Nanobody mutations against a bacterial YdhG-like domain-containing protein

The site on this YdhG-like domain-containing protein poses a mixed chemical problem: a short loop and neighboring strand lie beside helices rich in acidic side chains. A binder has to fit closely while accommodating charged and polar groups that are costly to strip of water. All structures and binding changes here are computed by a model, not measured.

Target: MADVFFNYIDGLEKDSHKTLCNQLIVLIDEHLTYTERKVWHGHPVWFIDGNPIVGFSKQKKGIRLMFWSGADFDEITLNVRGDKYKDASVFYESEDEIVHSDVQRWLEKAVDIQWDYKNLIKRKGKLERLN

Starting nanobody: QVQLVESGGGSVQAGGSLRLSCAASGKTSDVLTYGWFRQAPGKEREGVAALKPGLGKTYYADSVKGRFTVSLDNAKNTVYLQMNSLKPEDTALYYCAAVKAYTPFSRLLRYVDYWGQGTQVTVSA

Predicted complex (target, then binder):
């Protein structure tokens, strides 16, 4: 059976990005506790009980790996922060740039540090801590 | 809710084989990871094998890799643990477990949602 992310990966122009994204899928599947993964708003995303946790997307700067609650991970190398919410990201151009131990640690923290994005609209844009 | 009932335990001489069964009932569509654990007297419960049916992936403790095989019969909602080349060190109470998430095998115990009652396996020298 084809993986749910196959068409997204196949559509990337650069082979280095295809390899990188496949490696991100392996790392996330191996180290995250999650309930669903799917293409969501055009990009691969992993969820816990409907709450978005981590995803990646092709951007002008490369492949963005983003954690929805990553601003609270106390992780200096997760260095691109959103202004309004708690997201934090890092950009990669190739798999060689991935520091596997950092990603594993971020994925472990992502289970225990969650803001409630699932209910953001219900709460009129107010982001509350879930756990 | 999910109920798990193990069977197939018993006594066998070293080098023998046993097949454990875990019949799952209730809202089994919520289960994303099945696991087998074991606990010997005086020891902590440890993971033996796991199966993520939706991903087609299986996992094994190093101590049983190559000897044990986990599988699922979807039609019967039954998880099996085929145990070959049994050793006295495999003697334990074996538990079936169900988890409502895809959980890394190394952390599976932390996330178990449902346990079976256990079935005894005894391997004599």
């Amino acid at each position: 059976m084809a993986d749910v992310f196959f068409n997204y990966i196949d559509g990337l122009e650069k082979d280095s990005h295809k390899t990188l994204c496949n490696q991100l899928i392996v790392l996330i599947d191996e180290h995250l506790t999650y309930t669903e993964r799917k293409v969501w708003h055009g990009h691969p995303v992993w969820f816990i009980d409907g709450n978005p946790i981590v995803g990646f997307s092709k951007q002008k700067k490369g492949i963005r790996l983003m954690f929805w609650s990553g601003a609270d991970f106390d992780e200096i190398t997760l260095n691109v922060r959103g202004d309004k919410y708690k997201d934090a990201s890092v950009f990669y151009e190739s798999e060689d740039e991935i520091v596997h131990s950092d990603v594993q640690r971020w994925l472990e923290k992502a289970v225990d540090i969650q803001w409630d994005y699932k209910n953001l609209i219900k709460r009129k844009g107010k982001l509350e801590r879930l756990n | 809710q999910v109920q798990l009932v193990e069977s197939g335990g018993g006594s066998v001489q070293a080098g023998g084989s046993l097949r454990l069964s875990c019949a799952a009932s209730g809202k089994t569509s919520d289960v994303l990871t099945y696991g087998w654990f074991r606990q010997a007297p005086g020891k902590e419960r440890e993971g033996v094998a796991a199966l993520k049916p939706g991903l087609g992936k299986t996992y094994y403790a190093d101590s049983v890799k190559g000897r044990f095989t986990v599988s699922l019969d979807n039609a019967k909602n039954t998880v099996y643990l085929q145990m070959n080349s049994l050793k006295p060190e495999d003697t334990a109470l074996y538990y079936c477990a169900a988890v409502k998430a895809y959980t890394p095998f190394s952390r599976l115990l932390r996330y178990v949602d449902y346990w079976g009652q256990g079935t005894q396996v005894t391997v004599s020298a």

Numbering runs sequentially along each chain, without an antibody scheme. Every mutation is in the nanobody, and the starting design is the first running best.

Mutant 1. p.Thr103Ile changes a CDR3 residue that grazes target Thr33. Here the mutation sharply lowers predicted binding, and the model cannot place the nanobody reliably. Isoleucine keeps the branch but replaces the hydroxyl with a larger nonpolar group, so polarity or size may matter.

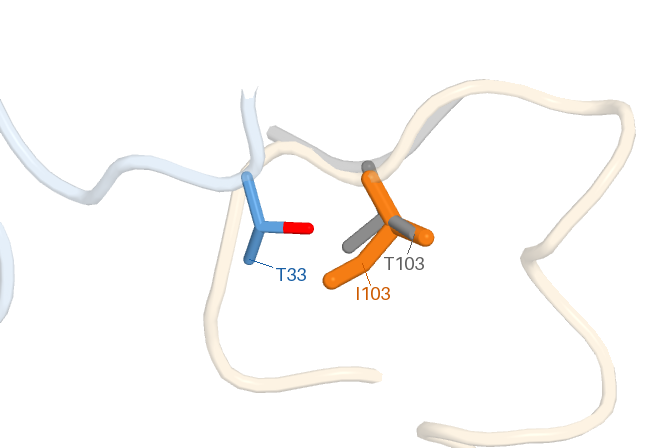
p.Thr103Ile beside target Thr33, with the old side chain gray, the new one orange and the target blue. The close-ups each come from a single predicted structure, whose polar contacts are dashed; the text goes by what most predictions agree on, which may be fewer bonds.

Mutant 2. p.Thr103Tyr alters the same light contact with target Thr33. Predicted binding deteriorates badly versus the running best, with no dependable pose. Tyrosine has a hydroxyl, but at the end of a bulky ring, probably too far out to substitute for threonine's.

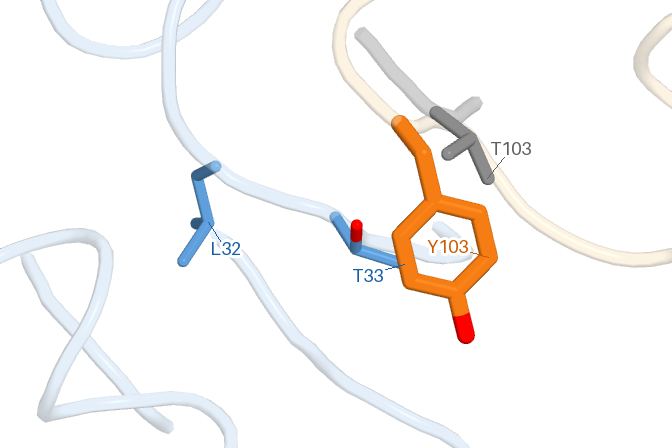
p.Thr103Tyr overlaid on the earlier pose, with target Leu32 and Thr33.

Mutant 3. p.Leu55Val accompanies p.Tyr102His. In CDR2, Leu55 brushes target Tyr34 and Arg37; in CDR3, Tyr102 rests against target Tyr34 and shares a backbone-to-backbone hydrogen bond with it. Per the model, the pair probably impairs recognition severely. No trustworthy pose remains, and the effects of the shorter branch and the more polar ring cannot be separated.

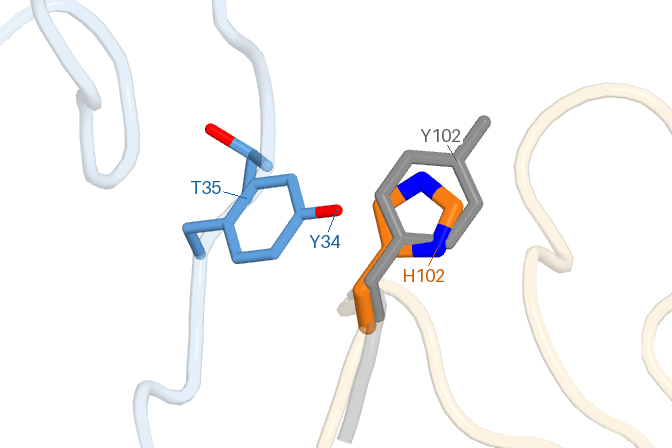
p.Tyr102His with target Tyr34 and Thr35.

Mutant 4. p.Pro104Tyr replaces a CDR3 proline nestled against target Glu30, His31, Leu32 and Thr33. Against the running best in predicted binding, a large advantage goes to the running best. The mutant's placement is uncertain. Proline is compact and restrains the backbone, and tyrosine plausibly disturbs both fit and loop shape.

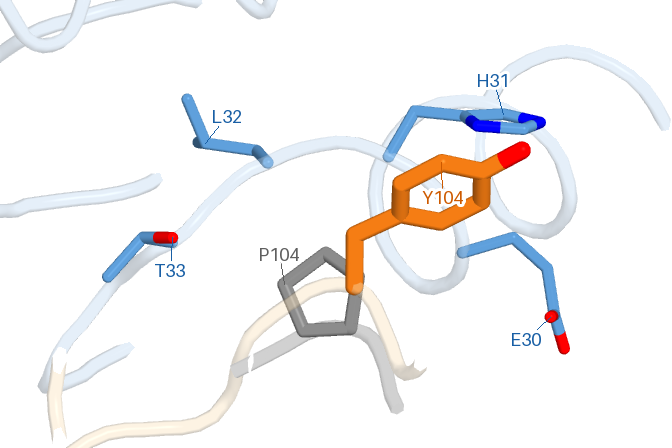
p.Pro104Tyr with target Glu30, His31, Leu32 and Thr33.

Mutant 5. p.Tyr102Lys and p.Arg107Lys change the residue paired with target Tyr34 and a CDR3 arginine that lies against target Glu108, forming a salt bridge. The pair is worth a look, because it greatly impairs modelled binding. No credible pose emerges. Keeping a positive charge at 107 does not protect this combination, though either lysine could be responsible.

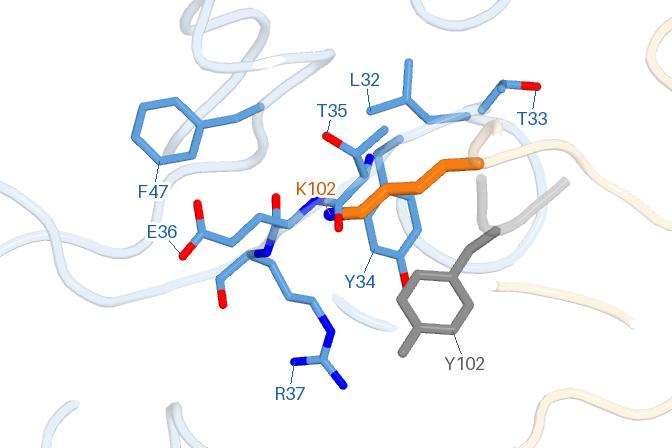
p.Tyr102Lys overlaid on the earlier pose, with target Leu32 through Arg37 and Phe47.

Mutant 6. p.Tyr111Phe removes the hydroxyl from a CDR3 ring that leans on target Thr33. Here the mutation raises predicted binding, and it joins the running best. Phe111 keeps that contact and also reaches target Val111, while nanobody Lys57 gains a salt bridge with target Glu30. A fully nonpolar ring probably sits more comfortably against these methyl-bearing side chains.

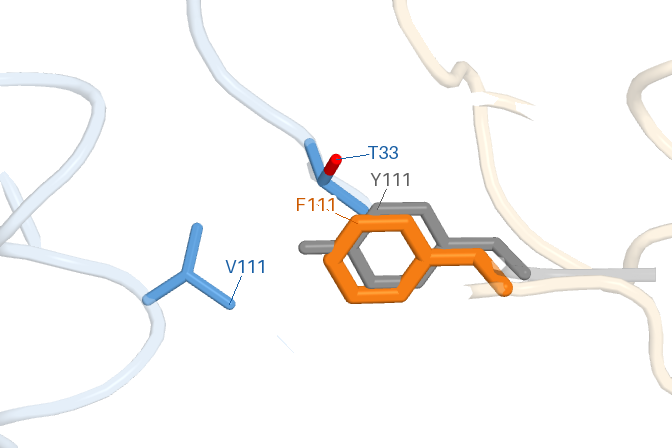
p.Tyr111Phe with target Thr33 and Val111.

Mutant 7. p.Leu109Glu puts an acid at a CDR3 position with no persistent target contact. Predicted binding holds about steady versus the running best, and the mutation is not kept. Glu109 makes no lasting contact either, which likely explains why the charge is tolerated.

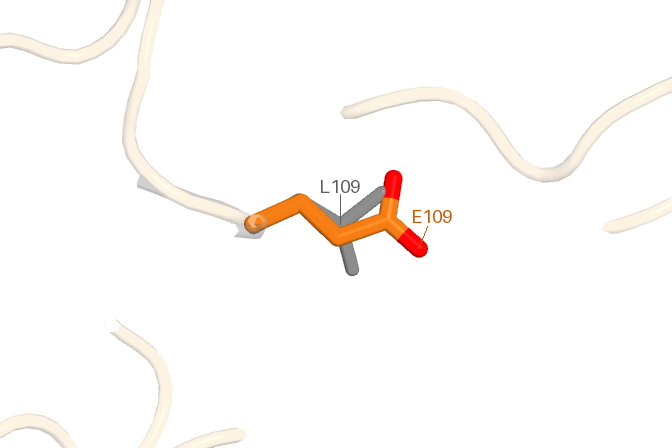
p.Leu109Glu, with no target residue near enough to draw.

Mutant 8. p.Leu32Asp changes the CDR1 leucine resting on target Thr35, and p.Tyr102Ile changes the partner of target Tyr34. Per the model, recognition probably suffers heavily, and the pose becomes unreliable. Aspartate may bring charge into a packed contact, or branched isoleucine may hinder the backbone pairing; this mutant cannot distinguish the two.

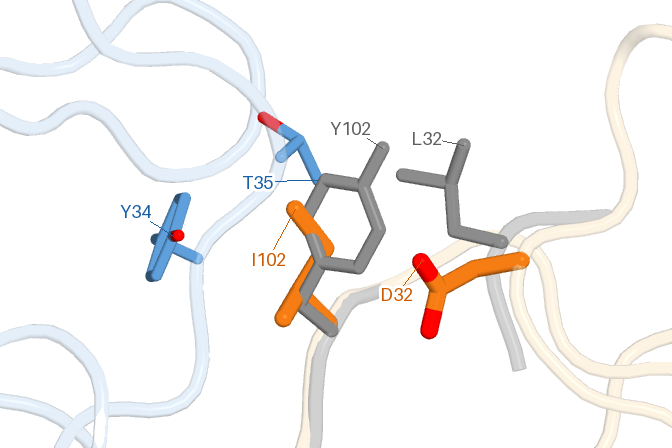
p.Tyr102Ile and p.Leu32Asp with target Tyr34 and Thr35.

Mutant 9. p.Arg107Trp replaces an arginine that, in the running best, lies against target Glu108 and hydrogen-bonds to the backbone of target His31. Compared with the running best, the predicted advantage in binding goes to the mutant, which is carried forward. Trp107 gives up the hydrogen bond but stays against Glu108. Broad contact from the indole apparently serves better than a positive charge, even beside an acid.

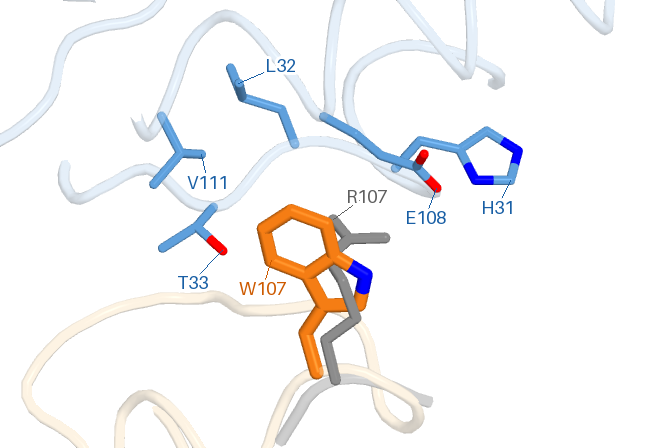
p.Arg107Trp with target His31, Leu32, Thr33, Glu108 and Val111.

Mutant 10. p.Leu55Phe enlarges the CDR2 residue that just reaches target Tyr34. It is worth a look, because it hardly moves predicted binding; the running best stands. Phe55 settles against target Met1 and Arg37, so there seems to be room for a ring but little to gain from it.

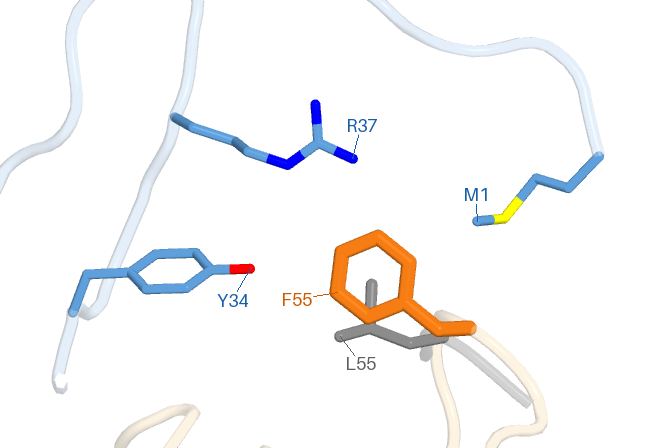
p.Leu55Phe with target Met1, Tyr34 and Arg37.

Mutant 11. p.Pro104Leu removes the proline lying along target Glu30 through Thr33, and p.Arg110Leu removes a CDR3 arginine salt-bridged to target Asp112. Here the pair lowers predicted binding drastically, leaving no convincing pose. Leucine supplies neither backbone restraint nor charge, and either loss could account for the result.

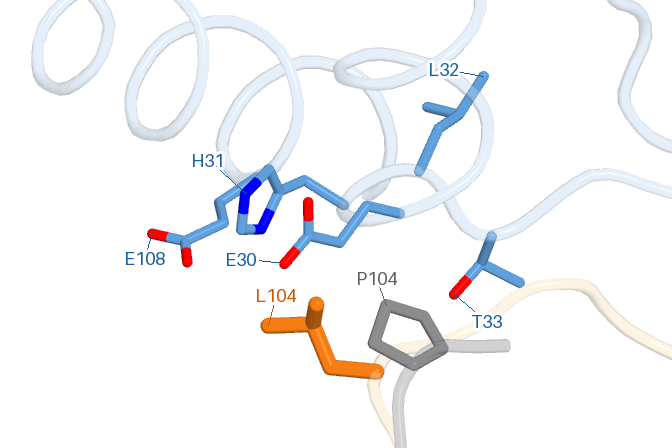
p.Pro104Leu overlaid on the earlier pose, with target Glu30 through Thr33 and Glu108.

Mutant 12. p.Arg110Asn, on its own, changes the partner of target Asp112. Computed binding deteriorates steeply versus the running best, and the nanobody has no settled placement. Asparagine is polar but short and neutral, which suggests that this position needs arginine's reach, its charge or both.

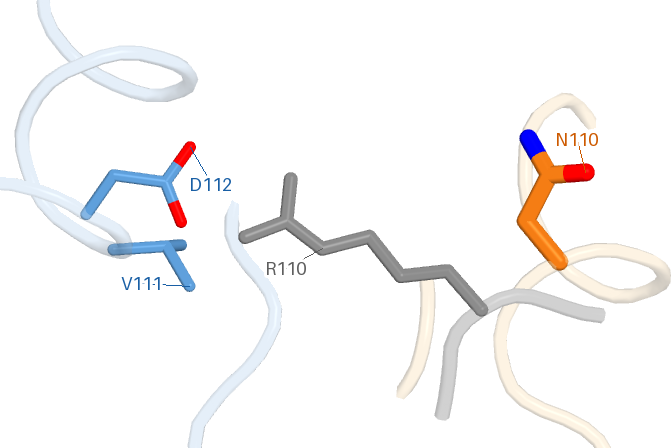
p.Arg110Asn with target Val111 and Asp112.

Mutant 13. p.Leu32Tyr changes the contact with target Thr35, while p.Pro104Thr changes the contact with target Glu30 through Thr33. Per the model, recognition is probably much impaired, with no pose to trust. The drop fits a need for proline at 104, although the bulkier residue at nanobody position 32 may contribute.

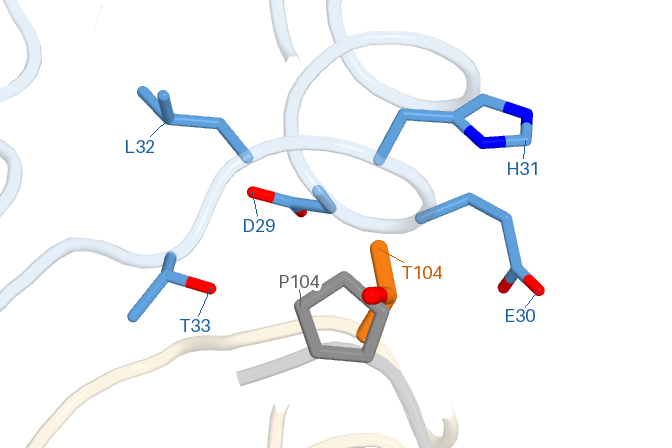
p.Pro104Thr with target Asp29 through Thr33.

Mutant 14. p.Thr103Ala trims a threonine that, in the running best, both presses on target Thr33 and hydrogen-bonds to it. In predicted binding, the advantage goes to the running best. Ala103 loses the hydrogen bond and only skims Thr33. With the larger drops for isoleucine and tyrosine, this suggests a tight space that rewards a small hydroxyl-bearing residue.

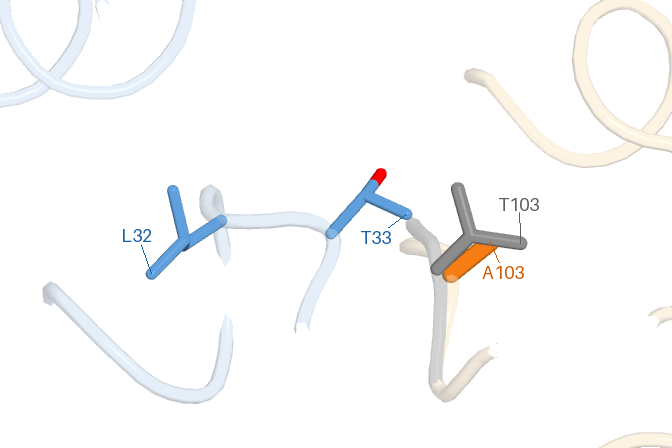
p.Thr103Ala with target Leu32 and Thr33.

Mutant 15. p.Val99Ala shortens a CDR3 residue with no regular target contact, and p.Tyr102Ala removes the ring resting on target Tyr34. The pair is worth a look, because it improves predicted binding, and both mutations enter the running best. Ala99 remains out of contact, while Ala102 keeps both the packing and the backbone hydrogen bond with Tyr34.

In CDR2, Lys52 now hydrogen-bonds to the backbone of target Asp29, Leu55 rests on that aspartate, and Tyr59 hydrogen-bonds to target Glu30. Nanobody Phe111 loses touch with target Val111. Less bulk may let CDR2 settle against the helix, but this mutant alone credits neither alanine.

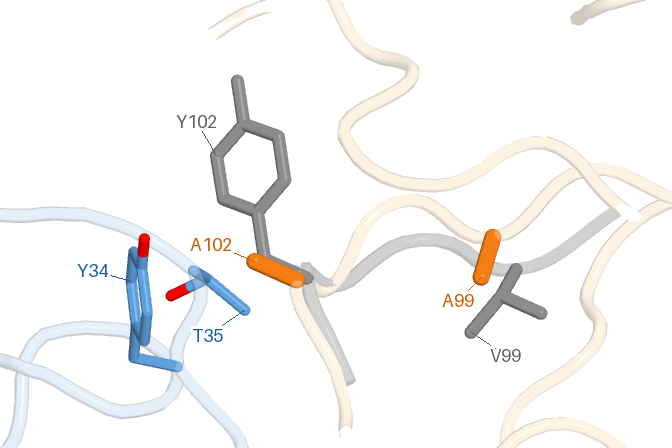
p.Tyr102Ala and p.Val99Ala with target Tyr34 and Thr35.

Mutant 16. p.Ala102Phe puts a ring back on the residue that touches target Tyr34 and bonds to its backbone. Here the mutation lowers predicted binding and is not kept. Phe102 preserves both interactions, and nanobody Phe111 regains target Val111, but the new CDR2 contacts with target Asp29 and Glu30 vanish. This reversal suggests that the small side chain at 102 permits them; the role of Ala99 remains untested on its own.

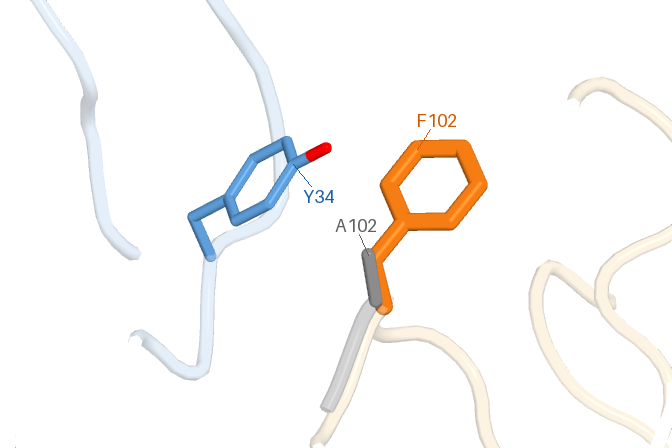
p.Ala102Phe with target Tyr34.

The best design overall is mutant 15, carrying p.Val99Ala, p.Tyr102Ala, p.Arg107Trp and p.Tyr111Phe. Its predicted binding is far better than the starting design's, and its interface is modelled with confidence.

Final nanobody: QVQLVESGGGSVQAGGSLRLSCAASGKTSDVLTYGWFRQAPGKEREGVAALKPGLGKTYYADSVKGRFTVSLDNAKNTVYLQMNSLKPEDTALYYCAAAKAATPFSWLLRFVDYWGQGTQVTVSA

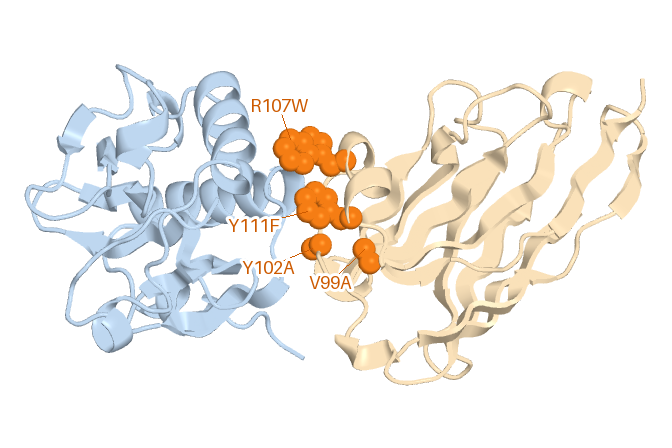
The final complex, with the target pale blue, the nanobody pale orange and the side chains that differ from the start as orange spheres.

The predictions favor a compact CDR3 segment along the target's loop: alanine at 102, pairing its backbone with target Tyr34; threonine at 103, hydrogen-bonding to target Thr33; and proline at 104, against target His31. Beside these, they favor tryptophan at 107 over target Glu108 and Val111, phenylalanine at 111 on target Thr33, and arginine at 110 for target Asp112.

Nanobody Lys52, Leu55 and Tyr59 complete the modelled interface at target Asp29 and Glu30. Nanobody Leu32 covers target Thr35, though it is never varied alone. Positions 55 and 109 show some tolerance. The changes to avoid, by these predictions, are bulk at 102, bulk or loss of the hydroxyl at 103, replacing the proline at 104, and neutralizing 110.